The target is a bacterial DUF4336 domain-containing protein, or possibly one domain of it. Its binding site is a largely hydrophobic surface of helices and neighboring loops, with several arginines and lysines around it.

Target sequence: MAQLTPFGPGLWLLAAPLKMLGLQLGTRMTVIRLDDGSVVLHSPVVIDDTLAKEIEAIGPVRHIIAPNTFHHLYVGSARDHWPEARVYGPEALKKKRPDLRLDTYLNENADLPFASELQPVTIDGTLFHETVLVHKATKTLVSSDLLENFPDCDHLLTRIYLKVNGVYGKPGWSRILRLAYRDHKAARASMNRLLALDFDRVILAHGVPVERDAHDVIEASYKFLDS

The starting design is an 87-residue minibinder: DDEEYKKRFREQMNILAKAIFKDVKEDVKDPKDLKKVLKLVFKINEAILKKLFKEFFEDDDEFVKFFKSFKKGFKDNMDLFEDKLER

The two are predicted to dock like this:
Amino acid sequence: MAQLTPFGPGLWLLAAPLKMLGLQLGTRMTVIRLDDGSVVLHSPVVIDDTLAKEIEAIGPVRHIIAPNTFHHLYVGSARDHWPEARVYGPEALKKKRPDLRLDTYLNENADLPFASELQPVTIDGTLFHETVLVHKATKTLVSSDLLENFPDCDHLLTRIYLKVNGVYGKPGWSRILRLAYRDHKAARASMNRLLALDFDRVILAHGVPVERDAHDVIEASYKFLDS
Amino acid sequence: DDEEYKKRFREQMNILAKAIFKDVKEDVKDPKDLKKVLKLVFKINEAILKKLFKEFFEDDDEFVKFFKSFKKGFKDNMDLFEDKLER
Repeated sequence: MAQLTPFGPGLWLLAAPLKMLGLQLGTRMTVIRLDDGSVVLHSPVVIDDTLAKEIEAIGPVRHIIAPNTFHHLYVGSARDHWPEARVYGPEALKKKRPDLRLDTYLNENADLPFASELQPVTIDGTLFHETVLVHKATKTLVSSDLLENFPDCDHLLTRIYLKVNGVYGKPGWSRILRLAYRDHKAARASMNRLLALDFDRVILAHGVPVERDAHDVIEASYKFLDS
Repeated sequence: DDEEYKKRFREQMNILAKAIFKDVKEDVKDPKDLKKVLKLVFKINEAILKKLFKEFFEDDDEFVKFFKSFKKGFKDNMDLFEDKLER
């Protein structure tokens, strides 16, 4: 049975369970096939031998991305399957994970071999140090911690948490996580650069991908930067 | 600047405390159970803040001192919420 779900040409998704402090938030890996046939793993989940074979059927893995300082846990597992793949992550991750090889620091200005297909934008002014990637061919923003979207949730504690934080029923950015945005001017400038790019869908780590109106959703979710 | 940031932080935590009254009443009918869930959500939010700001604060004691006045403010808002339920 295939674990990867197609999400347009060259894109596949795998949602996985994740409990954080008793919250059933889930997480997500994105698999991207580049024009040269090589594969990018974005925000890896646990990869067993069956999943590794499924990924290898798409193409050779050459790039493994930790997109921010919080989505790095399973990069080591992915690297063990593909030890010759290059590992990318924010420079700030080096202090947090000194055990983790980072071959290239991930940021908007880095010389990335996939930049013509996956355009990077770094969201400045935050504790996340996230670089998001615009997949030009599908007009899809590949992110981890930019938006959360929980249209429904059966787990009572998680549902109450999401409602208190304003991310239940429609996509948004959690009220408590707004506090991670320490420099509103820098973050607003980054969002403006992002919103100048062409995309209408958003892949995210926690919840359901946003499949339309991406710019409007981001505008509404990040209005707090302007006050 | 640390003082401006602390002010924004206190304002956001007050908004969070008040959101409890508006958004969750439908999910738990028994006020006693609602109180238990809201206390747990508060503890989860505190734990999330500790994880987010671990690199910002040198140790747990510094974090506790920084958020001491906030903890009192949140408790005061919870007490007001409980009083409103009894009316």

Structures and outcomes alike come from computational prediction, and no binding has been measured. The binder meets the site with two helices. Helix 1 runs past target Arg182, Leu179, Val164 and Lys163, while helix 2 lies against target Leu157, Tyr161, Leu21 and Leu127. Each variant makes one or more swaps in the baseline, the best design so far, and is compared with it.

Tyr5Asp ranks lower than the starting design. In helix 1, the binder's Tyr5 hydrogen-bonds to the backbone of target Leu179 and rests against target Arg182. Aspartate only grazes Arg182, and the binder also loses Arg8's hydrogen bond to target His184 and Phe56's contact with Arg182. A negative charge near an arginine looks attractive, but this short side chain probably cannot replace the tyrosine's reach and surface.

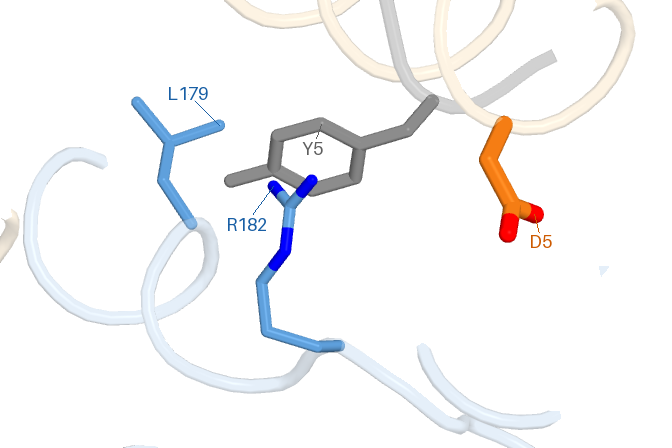
Tyr5Asp beside target Leu179 and Arg182, with the old side chain in gray, the new one in orange and target residues in blue. Dashes in these pictures mark polar contacts in a single prediction; the text follows the consensus of the predictions, so the two can differ.

Ala19Leu/Val28Leu/Ile44Leu is expected to hurt. Originally the binder's Ala19 skims target Val164 and Arg175, its loop residue Val28 touches target Leu156, and Ile44 of helix 2 nestles among target Leu21, Leu23, Leu157 and Tyr161. The model cannot place the variant with confidence, so there are no reliable new contacts to explain the result or single out a swap.

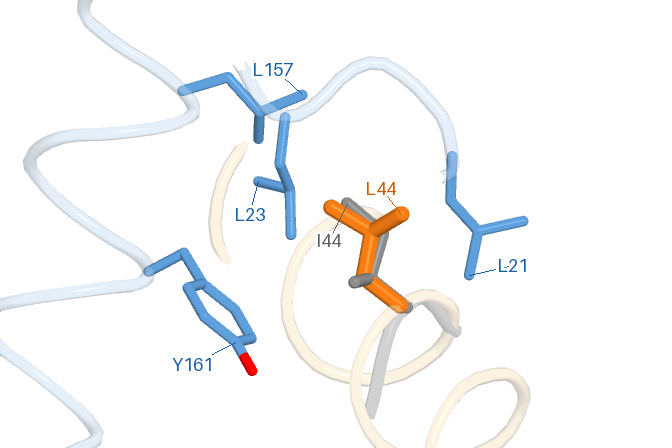
Ile44Leu with target Leu21, Leu23, Leu157 and Tyr161.

With Asp27Glu, predicted binding is greatly improved, and this variant becomes the baseline. Both acids, in helix 1, form salt bridges with target Arg159 and Lys163 and lie against Ile160. The differences appear elsewhere: binder Ala19 and Asp23 now meet target Val164, with Asp23 hydrogen-bonding to its backbone, while binder Arg8, Val24 and Val28 give up some contacts. Glutamate's extra methylene may let the helix settle more comfortably while keeping the charges paired.

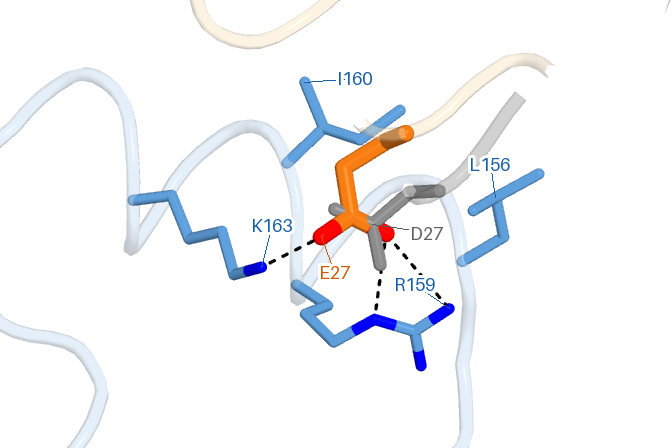
Asp27Glu with target Leu156, Arg159, Ile160 and Lys163.

Arg8Lys is inferior by the score. The binder's Arg8, in helix 1, hydrogen-bonds to the backbone of target Arg182 and leans on His184. Lysine leaves both and bonds to the backbone of target Ser227. Since the charge is the same, the arginine's length and flat guanidinium group are likely what suit this spot.

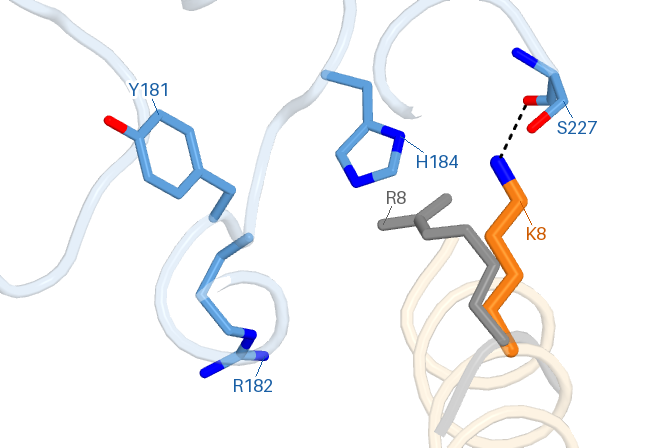
Arg8Lys with target Tyr181, Arg182, His184 and Ser227.

Ile48Lys leaves predicted binding essentially unchanged and is not carried forward. In helix 2, the binder's Ile48 sits among target Met20, Leu21, Tyr161 and Ile176, and lysine keeps all but Tyr161. Binder Asn45 gains contact with Ile176 as Leu16 loses target Val164. Lysine's long hydrocarbon stem can plausibly stand in for a hydrophobic side chain here.

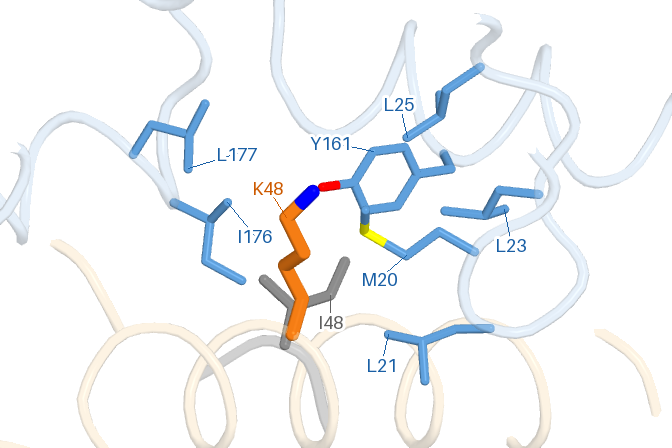
Ile48Lys amid target residues including Met20, Leu21, Tyr161 and Ile176.

Ile20Glu is expected to be a weaker binder. Either side chain at this helix 1 position touches target Val164, but with glutamate the binder's Ala19 and Asp23 lose their hold on that valine, including the backbone hydrogen bond. Added contacts from binder Val24 and Glu27 do not make up for it. A carboxylate is probably a poor neighbor for this nonpolar patch.

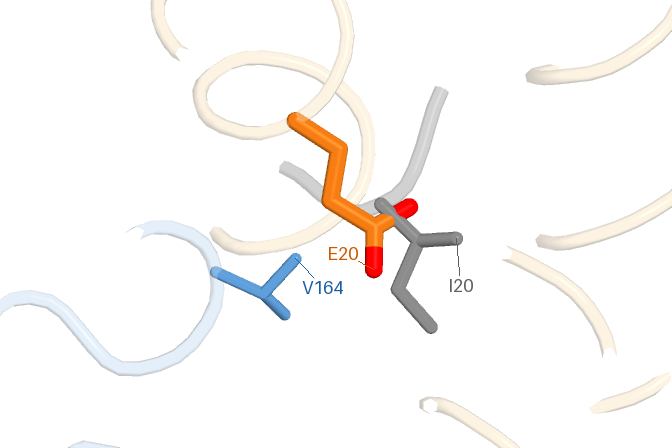
Ile20Glu next to target Val164.

Ala19Glu/Val41Met/Leu49Ala ranks higher and becomes the baseline, with Glu27 retained. The binder's Glu19 adds target Arg175 to alanine's contact with Val164, though no salt bridge is seen. In helix 2, Val41 reaches only target Ile160, whereas Met41 spreads across Leu157, Ile160 and Tyr161. Ala49 all but gives up leucine's contact with target Ile176, which binder Met13 and Leu16 now touch. Fuller hydrophobic coverage by methionine and extra room for helix 1 are both plausible reasons, but the swaps are not tested separately.

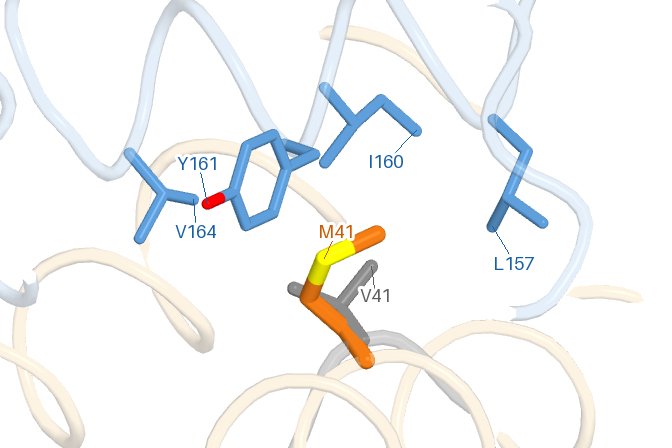
Val41Met with target Leu157, Ile160, Tyr161 and Val164.

Ile20Pro ranks far lower. Proline still touches target Val164, but binder Glu19 loses Val164 and Arg175, and Asp23 loses its hydrogen bond to the target backbone. Proline lacks the amide hydrogen that a helix needs, so it likely distorts this stretch of helix 1, outweighing contacts gained elsewhere.

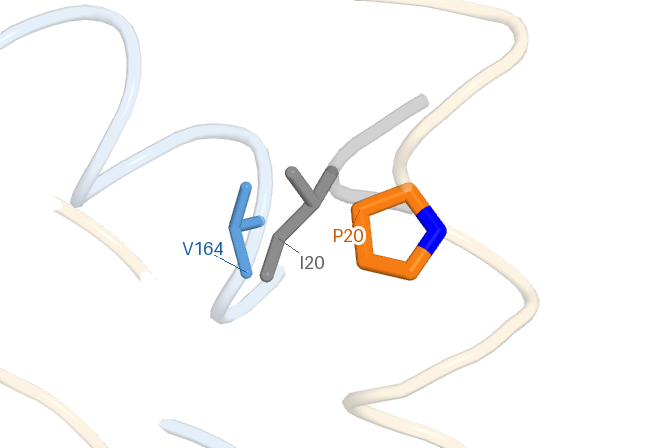
Ile20Pro near target Val164, with the old binder laid onto the new pose.

For Gln12Tyr/Leu16Met/Phe57Trp, predicted binding is sharply reduced. The binder's Tyr12 keeps target Leu179 but trades Arg175 for Arg178. Leu16 spans target Val164, Arg175 and Ile176, of which methionine retains only Arg175. Trp57 adds target Leu127 to its Arg182 contact, yet binder Met13 leaves Ile176 and Leu179, and Asp2 loses its salt bridge to Arg182. Together the swaps seem to loosen helix 1 from the hydrophobic surface.

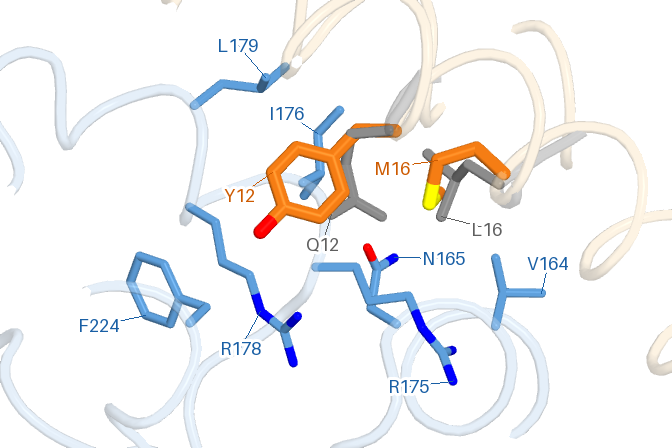
Leu16Met and Gln12Tyr with target residues including Val164, Arg175, Ile176, Arg178 and Leu179.

Tyr5Ala/Gln12Val/Ile48Thr is expected to weaken binding. Each swap shrinks a binder side chain. Ala5 makes no lasting contact where tyrosine holds target Leu179 and Arg182, Val12 keeps Leu179 but loses Arg175, and Thr48 keeps Ile176 but loses Met20, Leu21 and Tyr161. The loss of contact surface is a likely cause, though each swap's share is unknown.

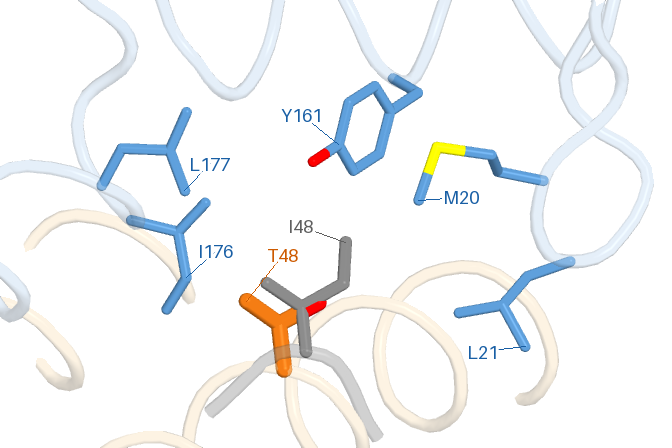
Ile48Thr with target Met20, Leu21, Tyr161, Ile176 and Leu177.

Leu16Ile/Leu52Arg/Glu55Pro also ranks below the baseline. The binder's Ile16 touches target Arg175 and Leu179, leaving Val164 and Ile176. In helix 2, Leu52 lies against target Leu127, Ile176 and Leu177; arginine keeps Leu177, meets Met20 and forms a salt bridge with Glu148. Pro55 stays by target Phe70 but loses Leu127, and a backbone hydrogen bond replaces glutamate's salt bridge to target Lys96. The new polar contacts apparently do not repay the lost packing and possible helix strain from proline.

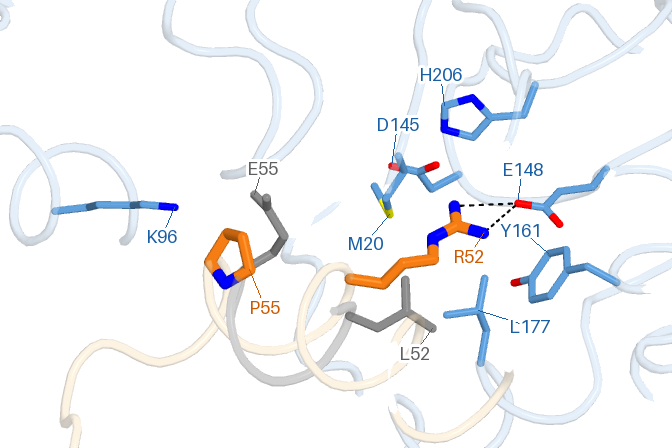
Leu52Arg and Glu55Pro with target residues including Met20, Lys96, Glu148 and Leu177, the old binder laid onto the new pose.

Asn45Ser is about level by the score, so the baseline keeps asparagine. In helix 2, the binder's Asn45 touches target Tyr161 and hydrogen-bonds to Asn165, while serine merely brushes Ile176. That hydrogen bond may add little overall, as often happens when water can serve as an alternative partner.

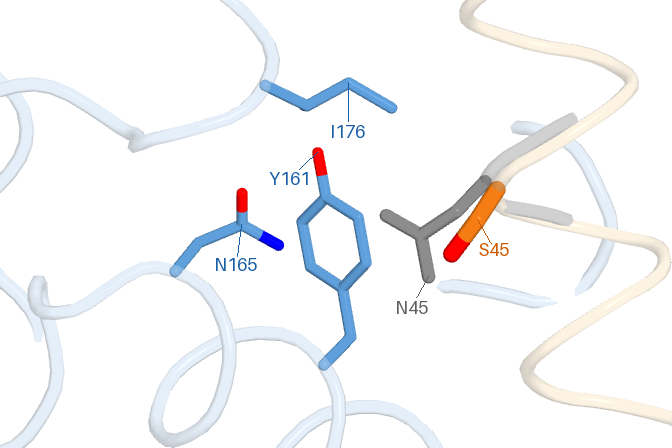
Asn45Ser with target Tyr161, Asn165 and Ile176.

Leu16Tyr/Glu19Tyr/Phe56Tyr is expected to be a much weaker binder. The binder's Tyr16 keeps leucine's partners and adds a hydrogen bond to target Asn165. Tyr19 keeps target Arg175 but loses Val164, and binder Asp23 loses its bond to that valine's backbone. Phe56 in helix 2 covers target Thr126, Leu127, Ala180 and Arg182, whereas Tyr56 holds only Leu127, bonding to its backbone. The added bulk and hydroxyl groups may disturb a close fit more than the new hydrogen bonds help.

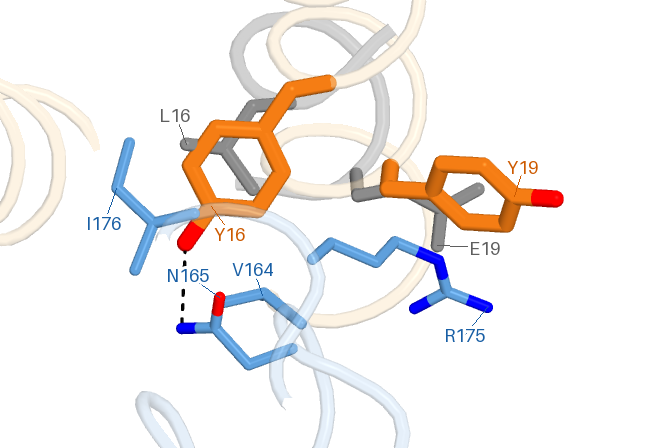
Leu16Tyr and Glu19Tyr with target Val164, Asn165, Arg175 and Ile176.

Tyr5Gln/Gln12Phe/Ala49Trp is far inferior by the score. It removes the binder's tyrosine from target Leu179 and Arg182, puts a ring where Gln12 meets target Arg175 and Leu179, and places tryptophan where Ala49 only just reaches target Ile176. No reliable binding arrangement emerges, so crowding is a possible explanation that the contacts cannot confirm.

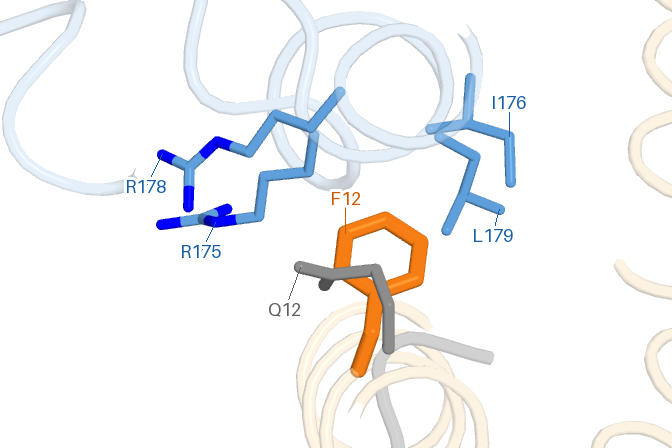
Gln12Phe with target Arg175, Ile176, Arg178 and Leu179.

Phe9Ile reduces predicted binding. Both side chains touch target Leu179 from helix 1, but in the variant binder Met13 loses Leu179, Glu19 loses target Val164 and Leu52 loses target Leu127. The larger ring may help hold its neighbors in position, although its direct contact alone does not explain the difference.

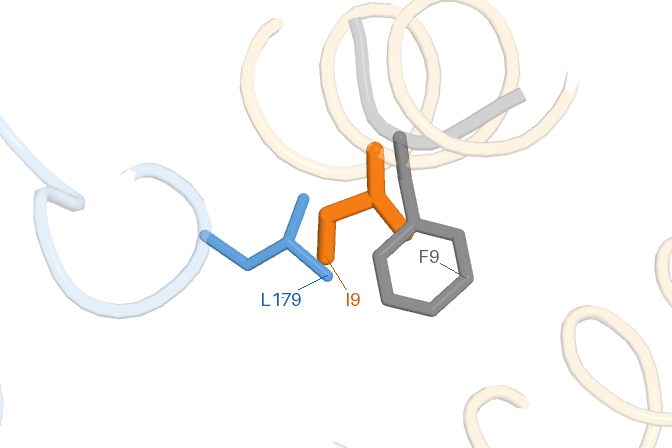
Phe9Ile beside target Leu179.

Arg8Gln/Ile20Leu/Leu52Asn is expected to hurt badly. The binder's Gln8 stays against target His184 but lacks arginine's hydrogen bond to the Arg182 backbone, while Leu20 still touches target Val164. Asn52 leaves target Leu127, Ile176 and Leu177 for Met20 and Phe70, and binder Ile44 and Ile48 lose target Tyr161 and Ile176 respectively. The missing hydrogen bond and a polar amide in a hydrophobic site could both contribute.

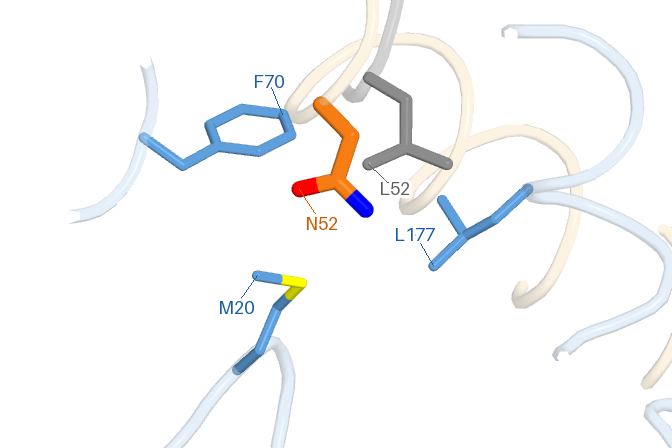
Leu52Asn with target Met20, Phe70 and Leu177, the old binder laid onto the new pose.

The best design overall is Ala19Glu/Asp27Glu/Val41Met/Leu49Ala, which ranks far higher than the start and has a confidently predicted interface.

Final sequence: DDEEYKKRFREQMNILAKEIFKDVKEEVKDPKDLKKVLKLMFKINEAIAKKLFKEFFEDDDEFVKFFKSFKKGFKDNMDLFEDKLER

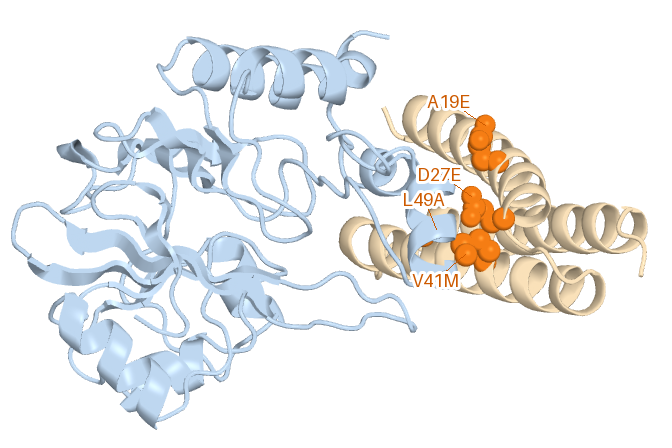
The whole final complex, with the target in pale blue, the binder in pale orange and side chains that differ from the start as orange spheres.

For this target, the predictions favor a broad hydrophobic face with well-placed polar groups at its edges. On binder helix 1, single swaps support Tyr5, Arg8 and Phe9 along the target stretch from Leu179 to His184, and nonpolar Ile20 against target Val164. The clearest preference is for glutamate over aspartate at binder position 27, opposite target Arg159 and Lys163.

Evidence from combined swaps is less specific. It favors binder Leu16 between target Val164 and Ile176, Met41 over target Leu157, Ile160 and Tyr161, and Leu52 and Phe56 around target Leu127. Glu19 and a small Ala49 arrive together with Met41, so their separate value is unknown. Binder position 45 tolerates serine, and position 48 tolerates lysine.

The predictions disfavor an acid or proline at binder position 20 and shorter side chains at positions 5 and 8. Combinations that put aromatic rings at 12, 16, 19 or 49, or polar groups at 52, also fare poorly, and a new hydrogen bond or salt bridge is not expected to rescue a design that gives up its hydrophobic fit.